Engineer: The target is large ribosomal subunit protein uL10 from the PVC group, possibly just one domain of it.

Target sequence: MRPEKAAIQREIGEVLGKSRYAMLADYRGMKADQMASLRAQLRQAGTRMMVVPNSSLKYAAGAAGWQGLDGMVHGPTALVAGAGDVTAVAKILKAFAAANNIPVVRGGMMEGRVLTPEDIEALAVIEPREVLLAKLAGVLAGPMSGLVSVLKQTMSGIVCVLGAIEQKKKGQ

Starting binder: SRRRRERKLRKMRRMILLITREGMIFLDDGEYDTFERIWDSDEDEWSDDEVDDYFDALLSIMKSLEERDGIDFGIDDILND

In silico complex, binder last:
Amino acid sequence: MRPEKAAIQREIGEVLGKSRYAMLADYRGMKADQMASLRAQLRQAGTRMMVVPNSSLKYAAGAAGWQGLDGMVHGPTALVAGAGDVTAVAKILKAFAAANNIPVVRGGMMEGRVLTPEDIEALAVIEPREVLLAKLAGVLAGPMSGLVSVLKQTMSGIVCVLGAIEQKKKGQ
Amino acid sequence: SRRRRERKLRKMRRMILLITREGMIFLDDGEYDTFERIWDSDEDEWSDDEVDDYFDALLSIMKSLEERDGIDFGIDDILND
Repeated sequence: MRPEKAAIQREIGEVLGKSRYAMLADYRGMKADQMASLRAQLRQAGTRMMVVPNSSLKYAAGAAGWQGLDGMVHGPTALVAGAGDVTAVAKILKAFAAANNIPVVRGGMMEGRVLTPEDIEALAVIEPREVLLAKLAGVLAGPMSGLVSVLKQTMSGIVCVLGAIEQKKKGQ
Repeated sequence: SRRRRERKLRKMRRMILLITREGMIFLDDGEYDTFERIWDSDEDEWSDDEVDDYFDALLSIMKSLEERDGIDFGIDDILND
């Protein structure tokens, strides 16, 4: 194997070996300043974005146990992988795509499970684990019907949402 | 000669690495297809004509990226090495 191929494949393998999630996206049409901006936002979320040749991505993903990504590797493909907060990453990708129409997320994997683009969209609206645990504690003390409504509310106002659940319980 | 081929291959490996790390996002469809074909090919199976053709293709891509996209690869340094 050529040294430059081995270096790129090793780098991909190291990134995937440290990662809990990986997403693949189409970057066609993205300008240099857009890519730099997106990479900076993702790095703040503990996530690396890489543009690499597809055969090397498939090889390294297969070797690292990420072969579920193979069906998503075609044409211009960017790898987005890390071990940070996957919901933060999904939000960054959604917000960036809403502003620029790129990148287009094709799917991913998290902890051995294949993620569809719809799964990644759902991650973008999911509340942080702390908020979900607090809401579960509130639901266990009150009616189950409130959990679905609270889970669909945004991450902002978490304290207000927790307070509303507590007030509802006490007022009964 | 084997020495001349090996020097050219060494330059090509450096060119390929630089394009991969800094240039892939900028490649047009033709450049992308050409680069992926070179990347996927087996260096051990290249004829001397293929080495020359691929070298020229990589250089053309790098020059286009410098002229079109403003990337400074230091092409003269690579060629003179």

Analyst: All structures and binding effects here are computed, and none has been tested experimentally.

Engineer: What happens when the binder's Tyr32 changes to Leu?

Analyst: The mutant ranks better and becomes the parent sequence. On the binder's second helix, Tyr32 hydrogen-bonds to the target's Asn54 and Gly75 backbone and rests against Gly75 and Pro76. Leucine keeps only the Pro76 contact. Those hydrogen bonds seem dispensable here, though the contacts don't explain the gain.

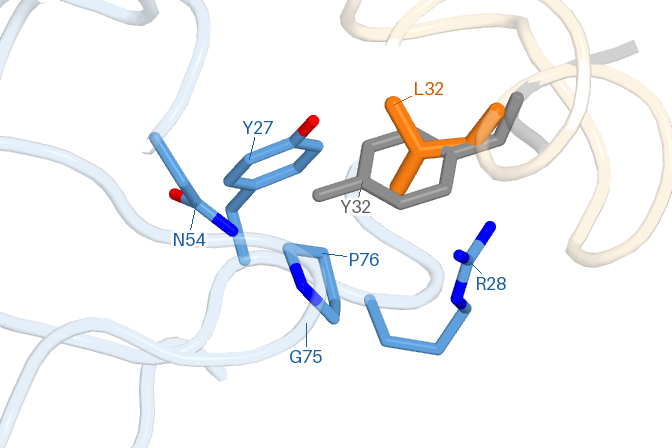
Binder Tyr32 to Leu near target Asn54, Gly75 and Pro76, with the old side chain gray, the new one orange and target residues blue. Each close-up shows one of several predicted models, with close polar atoms joined by dashes; the text goes by what most predictions agree on, which may be fewer bonds.

Engineer: And Trp39 to Tyr, on the same helix?

Analyst: Predicted affinity increases, so this substitution is carried forward. Tyrosine loses tryptophan's contact with target Glu4 but still lies against Lys5, Ile8, Pro53 and Ser56. Hydrogen bonds to Ser56, and through the backbone to Arg2 and Lys5, also persist. The smaller ring may fit this site more comfortably.

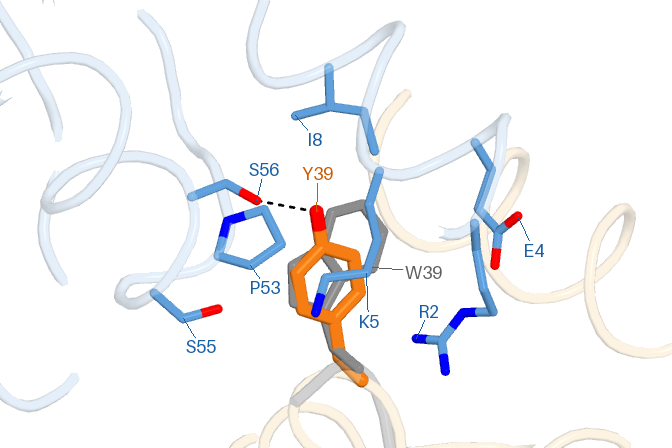
Binder Trp39 to Tyr among target Arg2, Lys5, Ile8, Pro53 and Ser56.

Engineer: What about taking Tyr39 to Ile?

Analyst: That ranks far worse, and Tyr39 stays. The prediction finds no reliable binding arrangement, so there are no new contacts to compare. A short, branched side chain probably cannot fill the space that either aromatic residue occupies.

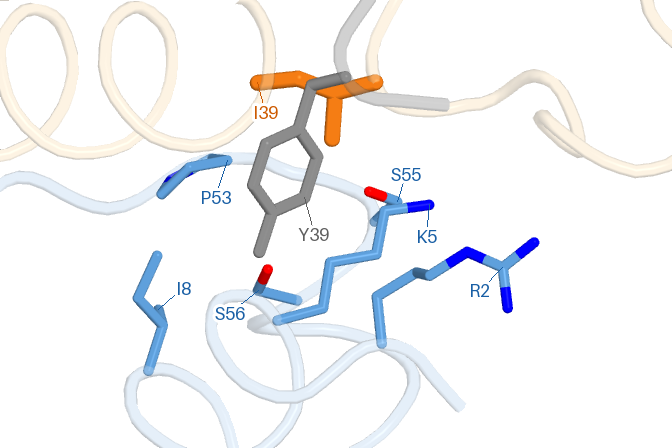
Binder Tyr39 to Ile near target Lys5, Ile8, Pro53 and Ser56.

Engineer: How does Ile16 to Leu fare, on the binder's first helix?

Analyst: It ranks about level, leaving the parent sequence unchanged. Isoleucine leans on target Glu4, while leucine only grazes Glu4 and Arg2. The exact shape of this hydrophobic side chain seems to matter little.

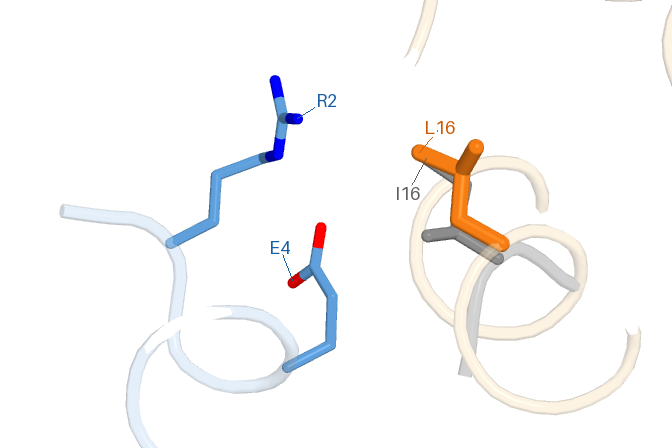
Binder Ile16 to Leu beside target Arg2 and Glu4.

Engineer: And Phe26 to Met?

Analyst: Predicted affinity is essentially unchanged, and Phe26 remains. Both side chains sit against target Ala32, suggesting that this small nonpolar contact doesn't require a ring.

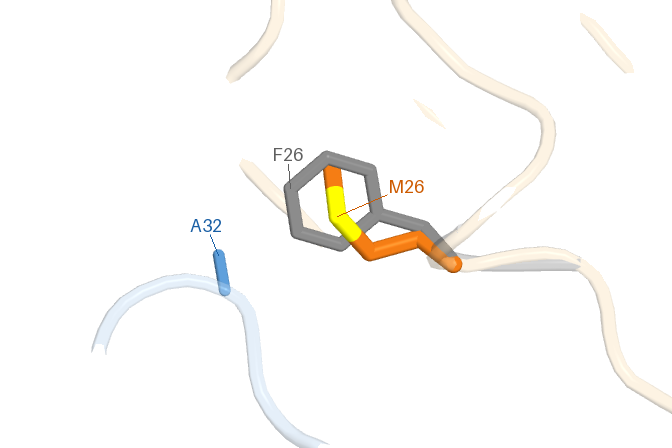
Binder Phe26 to Met beside target Ala32.

Engineer: What does Leu32 to Phe do?

Analyst: The prediction is roughly a tie, so the parent sequence keeps leucine. Phenylalanine retains the contact with target Pro76 and also reaches Gly75, but covering more of that loop brings no evident benefit.

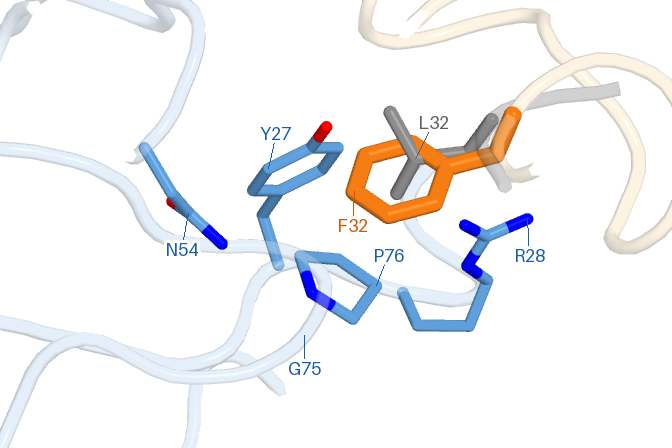
Binder Leu32 to Phe near target Gly75 and Pro76.

Engineer: How about Glu43 to Asp, in the loop after the second helix?

Analyst: The ranking hardly moves, and Glu43 is retained. Either acid rests against target Arg2, so shortening the side chain preserves both charge and contact.

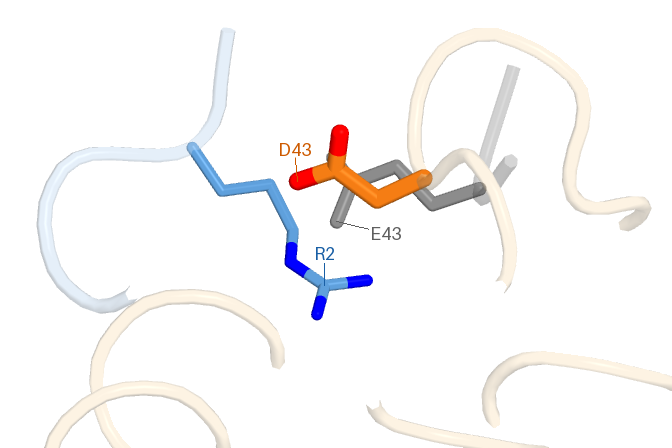
Binder Glu43 to Asp beside target Arg2.

Engineer: What if Ile16 to Leu, Ile25 to Glu and Leu32 to Tyr come together?

Analyst: This mutant comes out far ahead in the prediction and becomes the parent sequence, with all three substitutions. Glu25, on the first helix, keeps isoleucine's contacts with target Met35 and Val51 and adds a salt bridge to Arg39. Leu16 still meets target Glu4, while Tyr32 touches Pro76 and regains its hydrogen bond to the Gly75 backbone. Elsewhere, binder Glu36 and Ser41 lose hydrogen bonds to target Asn54 and Arg2, respectively, and Tyr39 loses contact with target Ile8.

The salt bridge is a plausible cause, since Leu16 alone was neutral and Tyr32 earlier trailed leucine. However, no mutant isolates Glu25.

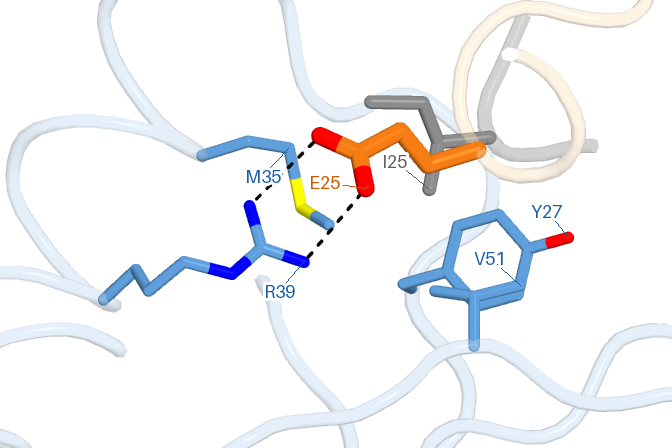
Binder Ile25 to Glu near target Met35, Arg39 and Val51.

Engineer: What comes of Ser60 to Ala, on the third helix?

Analyst: It ranks much the same and isn't adopted. Neither residue makes lasting contact with the target, which fits a position outside the interface.

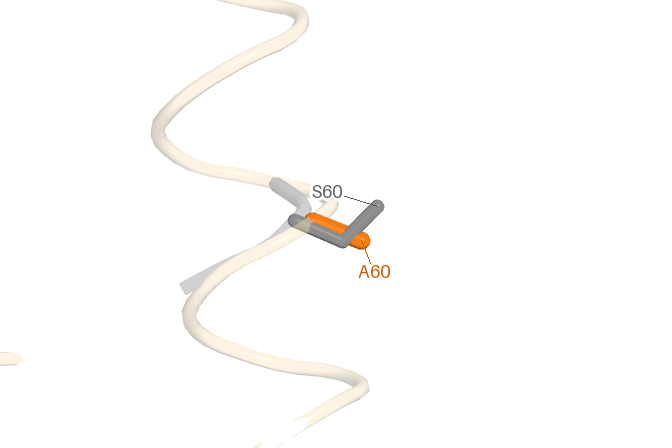
Binder Ser60 to Ala, with no target residue close enough to be drawn.

Engineer: And Met24 to Ala, on the first helix?

Analyst: Predicted affinity decreases, so Met24 stays. Methionine stretches across target Val51, Val52 and Pro53, whereas alanine reaches only Val51. Leaving that nonpolar patch partly uncovered likely accounts for the loss.

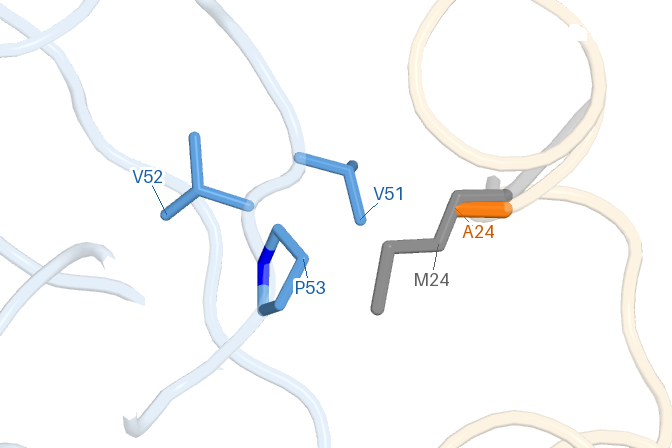
Binder Met24 to Ala beside target Val51, Val52 and Pro53.

Engineer: How does a mutant with Leu16 to Asp, Arg21 to His and Trp46 to Glu compare?

Analyst: It falls far behind in the prediction, and the parent sequence stands. Asp16 keeps the contact with target Glu4 but puts two negative charges together. His21 replaces arginine's salt bridge to target Glu11 with a hydrogen bond. In the binder's loop, Glu46 forms a salt bridge with target Arg2, which tryptophan only brushed.

Binder Tyr32 and Glu36 gain hydrogen bonds to target Asn54, and Tyr32 settles against Gly75, but Tyr39 loses its backbone hydrogen bonds to target Arg2 and Lys5. Repulsion and lost pairings may outweigh the gains, though the substitutions can't be judged separately.

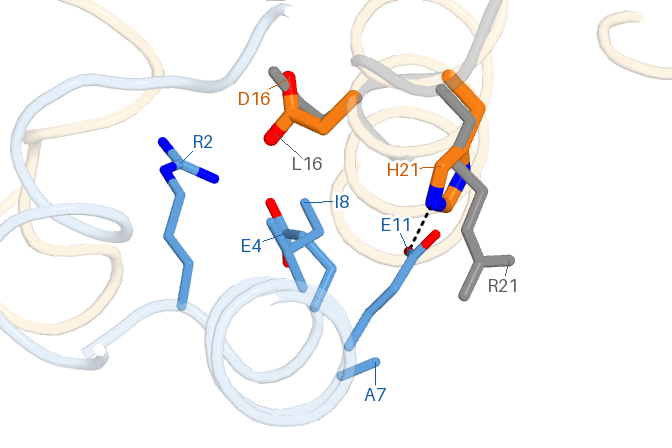
Binder Leu16 to Asp and Arg21 to His near target Glu4, Ile8 and Glu11.

Engineer: What about Leu16 to Met, Tyr32 to Glu and Asp40 to Glu?

Analyst: Predicted affinity decreases sharply, and none is kept. Met16 no longer holds contact with target Glu4. Glu32 gives up the hydrogen bond to target Gly75 and only skims Gly75 and Pro76. On the second helix, Glu40 touches target Ser55 without aspartate's hydrogen bond. The binder also shifts on the target, so the cost can't be pinned on one substitution.

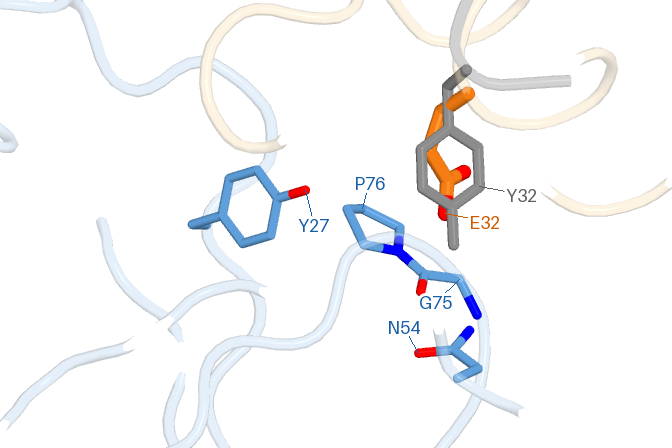
Binder Tyr32 to Glu near target Asn54, Gly75 and Pro76.

Engineer: And Asp40 to Trp by itself?

Analyst: The mutant ranks far worse, so Asp40 remains. Tryptophan lies against target Ser55 but loses the hydrogen bond. Binder Tyr39 also loses its backbone hydrogen bond to target Arg2, and binder Arg13 comes close to that same positive charge. New contacts from Tyr32 to target Asn54 and Gly75 apparently don't compensate. With the Glu40 mutant, this suggests that the site suits a short hydrogen-bond acceptor.

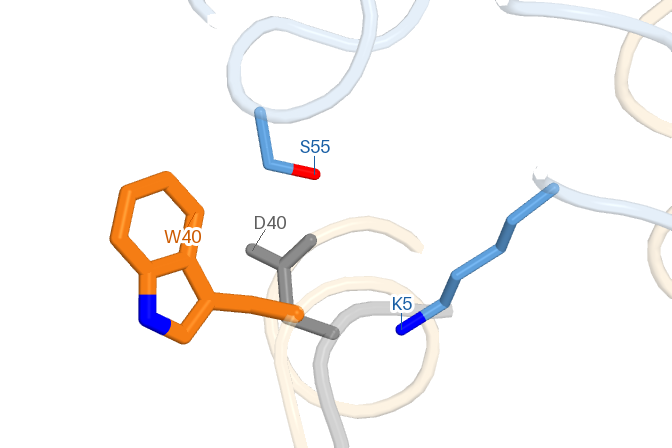
Binder Asp40 to Trp beside target Lys5 and Ser55.

Engineer: What happens with Ile38 to Asp, also on the second helix?

Analyst: It comes out far behind, with no dependable predicted pose, and Ile38 stays. Isoleucine has only marginal contact with target Arg2, so direct contacts don't explain this. It may support the binder's own fold, which aspartate, charged and poor at forming helices, could disturb.

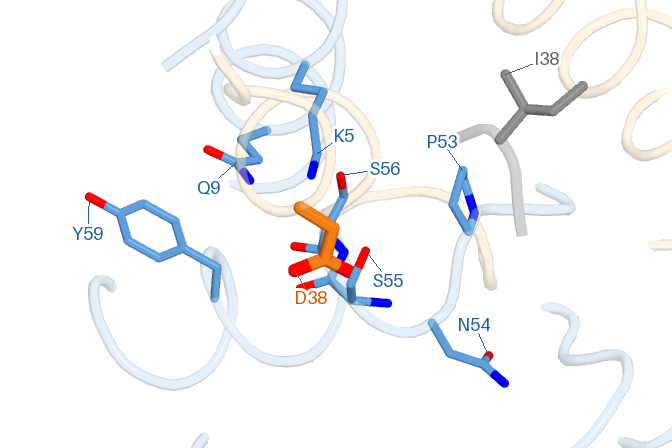
Binder Ile38 to Asp, laid onto the parent sequence's pose, near target Lys5, Pro53, Ser55 and Ser56.

Engineer: How do Arg21 to Thr, Glu25 to Phe and Tyr32 to Trp do together?

Analyst: They rank far worse, and the parent sequence is unchanged. Thr21 loses the salt bridge to target Glu11. Phe25 loses the one to target Arg39, along with the Val51 contact, and instead lies against Tyr27, Met30, Lys31, Ala32 and Met35. Trp32 touches target Val51, Gly75 and Pro76 but drops the Gly75 hydrogen bond, while binder Glu36 gains one to target Asn54. Broader packing seemingly can't replace the charge pairs, although no single substitution can be blamed.

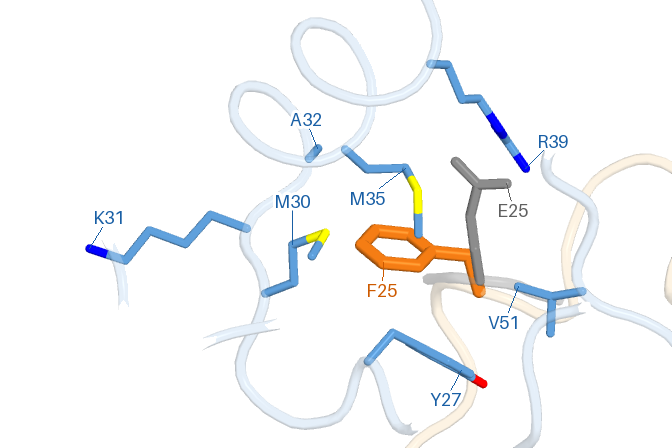
Binder Glu25 to Phe among target Tyr27, Ala32, Met35 and Arg39.

Engineer: Which design is best overall?

Analyst: The one that differs from the start by Ile16 to Leu, Ile25 to Glu and Trp39 to Tyr, with position 32 back at tyrosine. It ranks far better than the starting binder, and its interface is confidently predicted.

Final binder: SRRRRERKLRKMRRMLLLITREGMEFLDDGEYDTFERIYDSDEDEWSDDEVDDYFDALLSIMKSLEERDGIDFGIDDILND

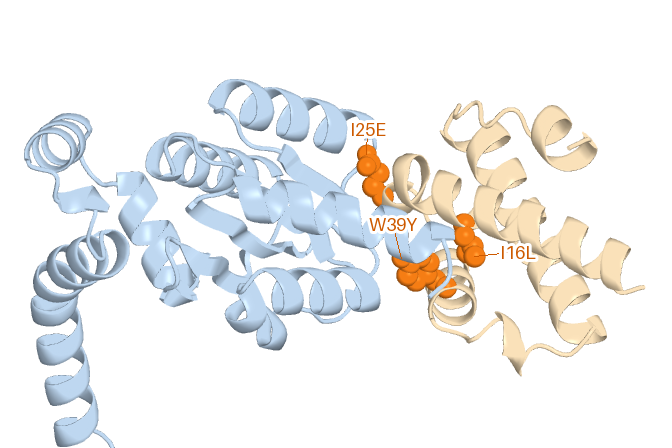
The final complex, with the target pale blue, the binder pale orange and side chains that differ from the start as orange spheres.

Engineer: What does this target want from a binder?

Analyst: The predictions favor a nonpolar center with well-matched polar partners around it. Binder position 39 wants an aromatic residue, preferably tyrosine, against target Lys5, Pro53 and Ser56. Position 24 wants a long hydrophobic side chain over Val51 to Pro53, and position 40 a short aspartate for Ser55. Binder Leu17 and Thr20 cover target Ile8, though neither was varied.

Binder Arg21 facing target Glu11 and binder Glu25 facing target Arg39 also look valuable, on evidence from combined substitutions only. Position 32 accepts leucine, phenylalanine or tyrosine against target Pro76, and positions 16, 26, 43 and 60 tolerate the conservative changes tried singly.

The predictions argue against isoleucine at 39, trimming Met24, bulk at 40, aspartate in place of Ile38 and, less certainly, an acid at 16 beside target Glu4.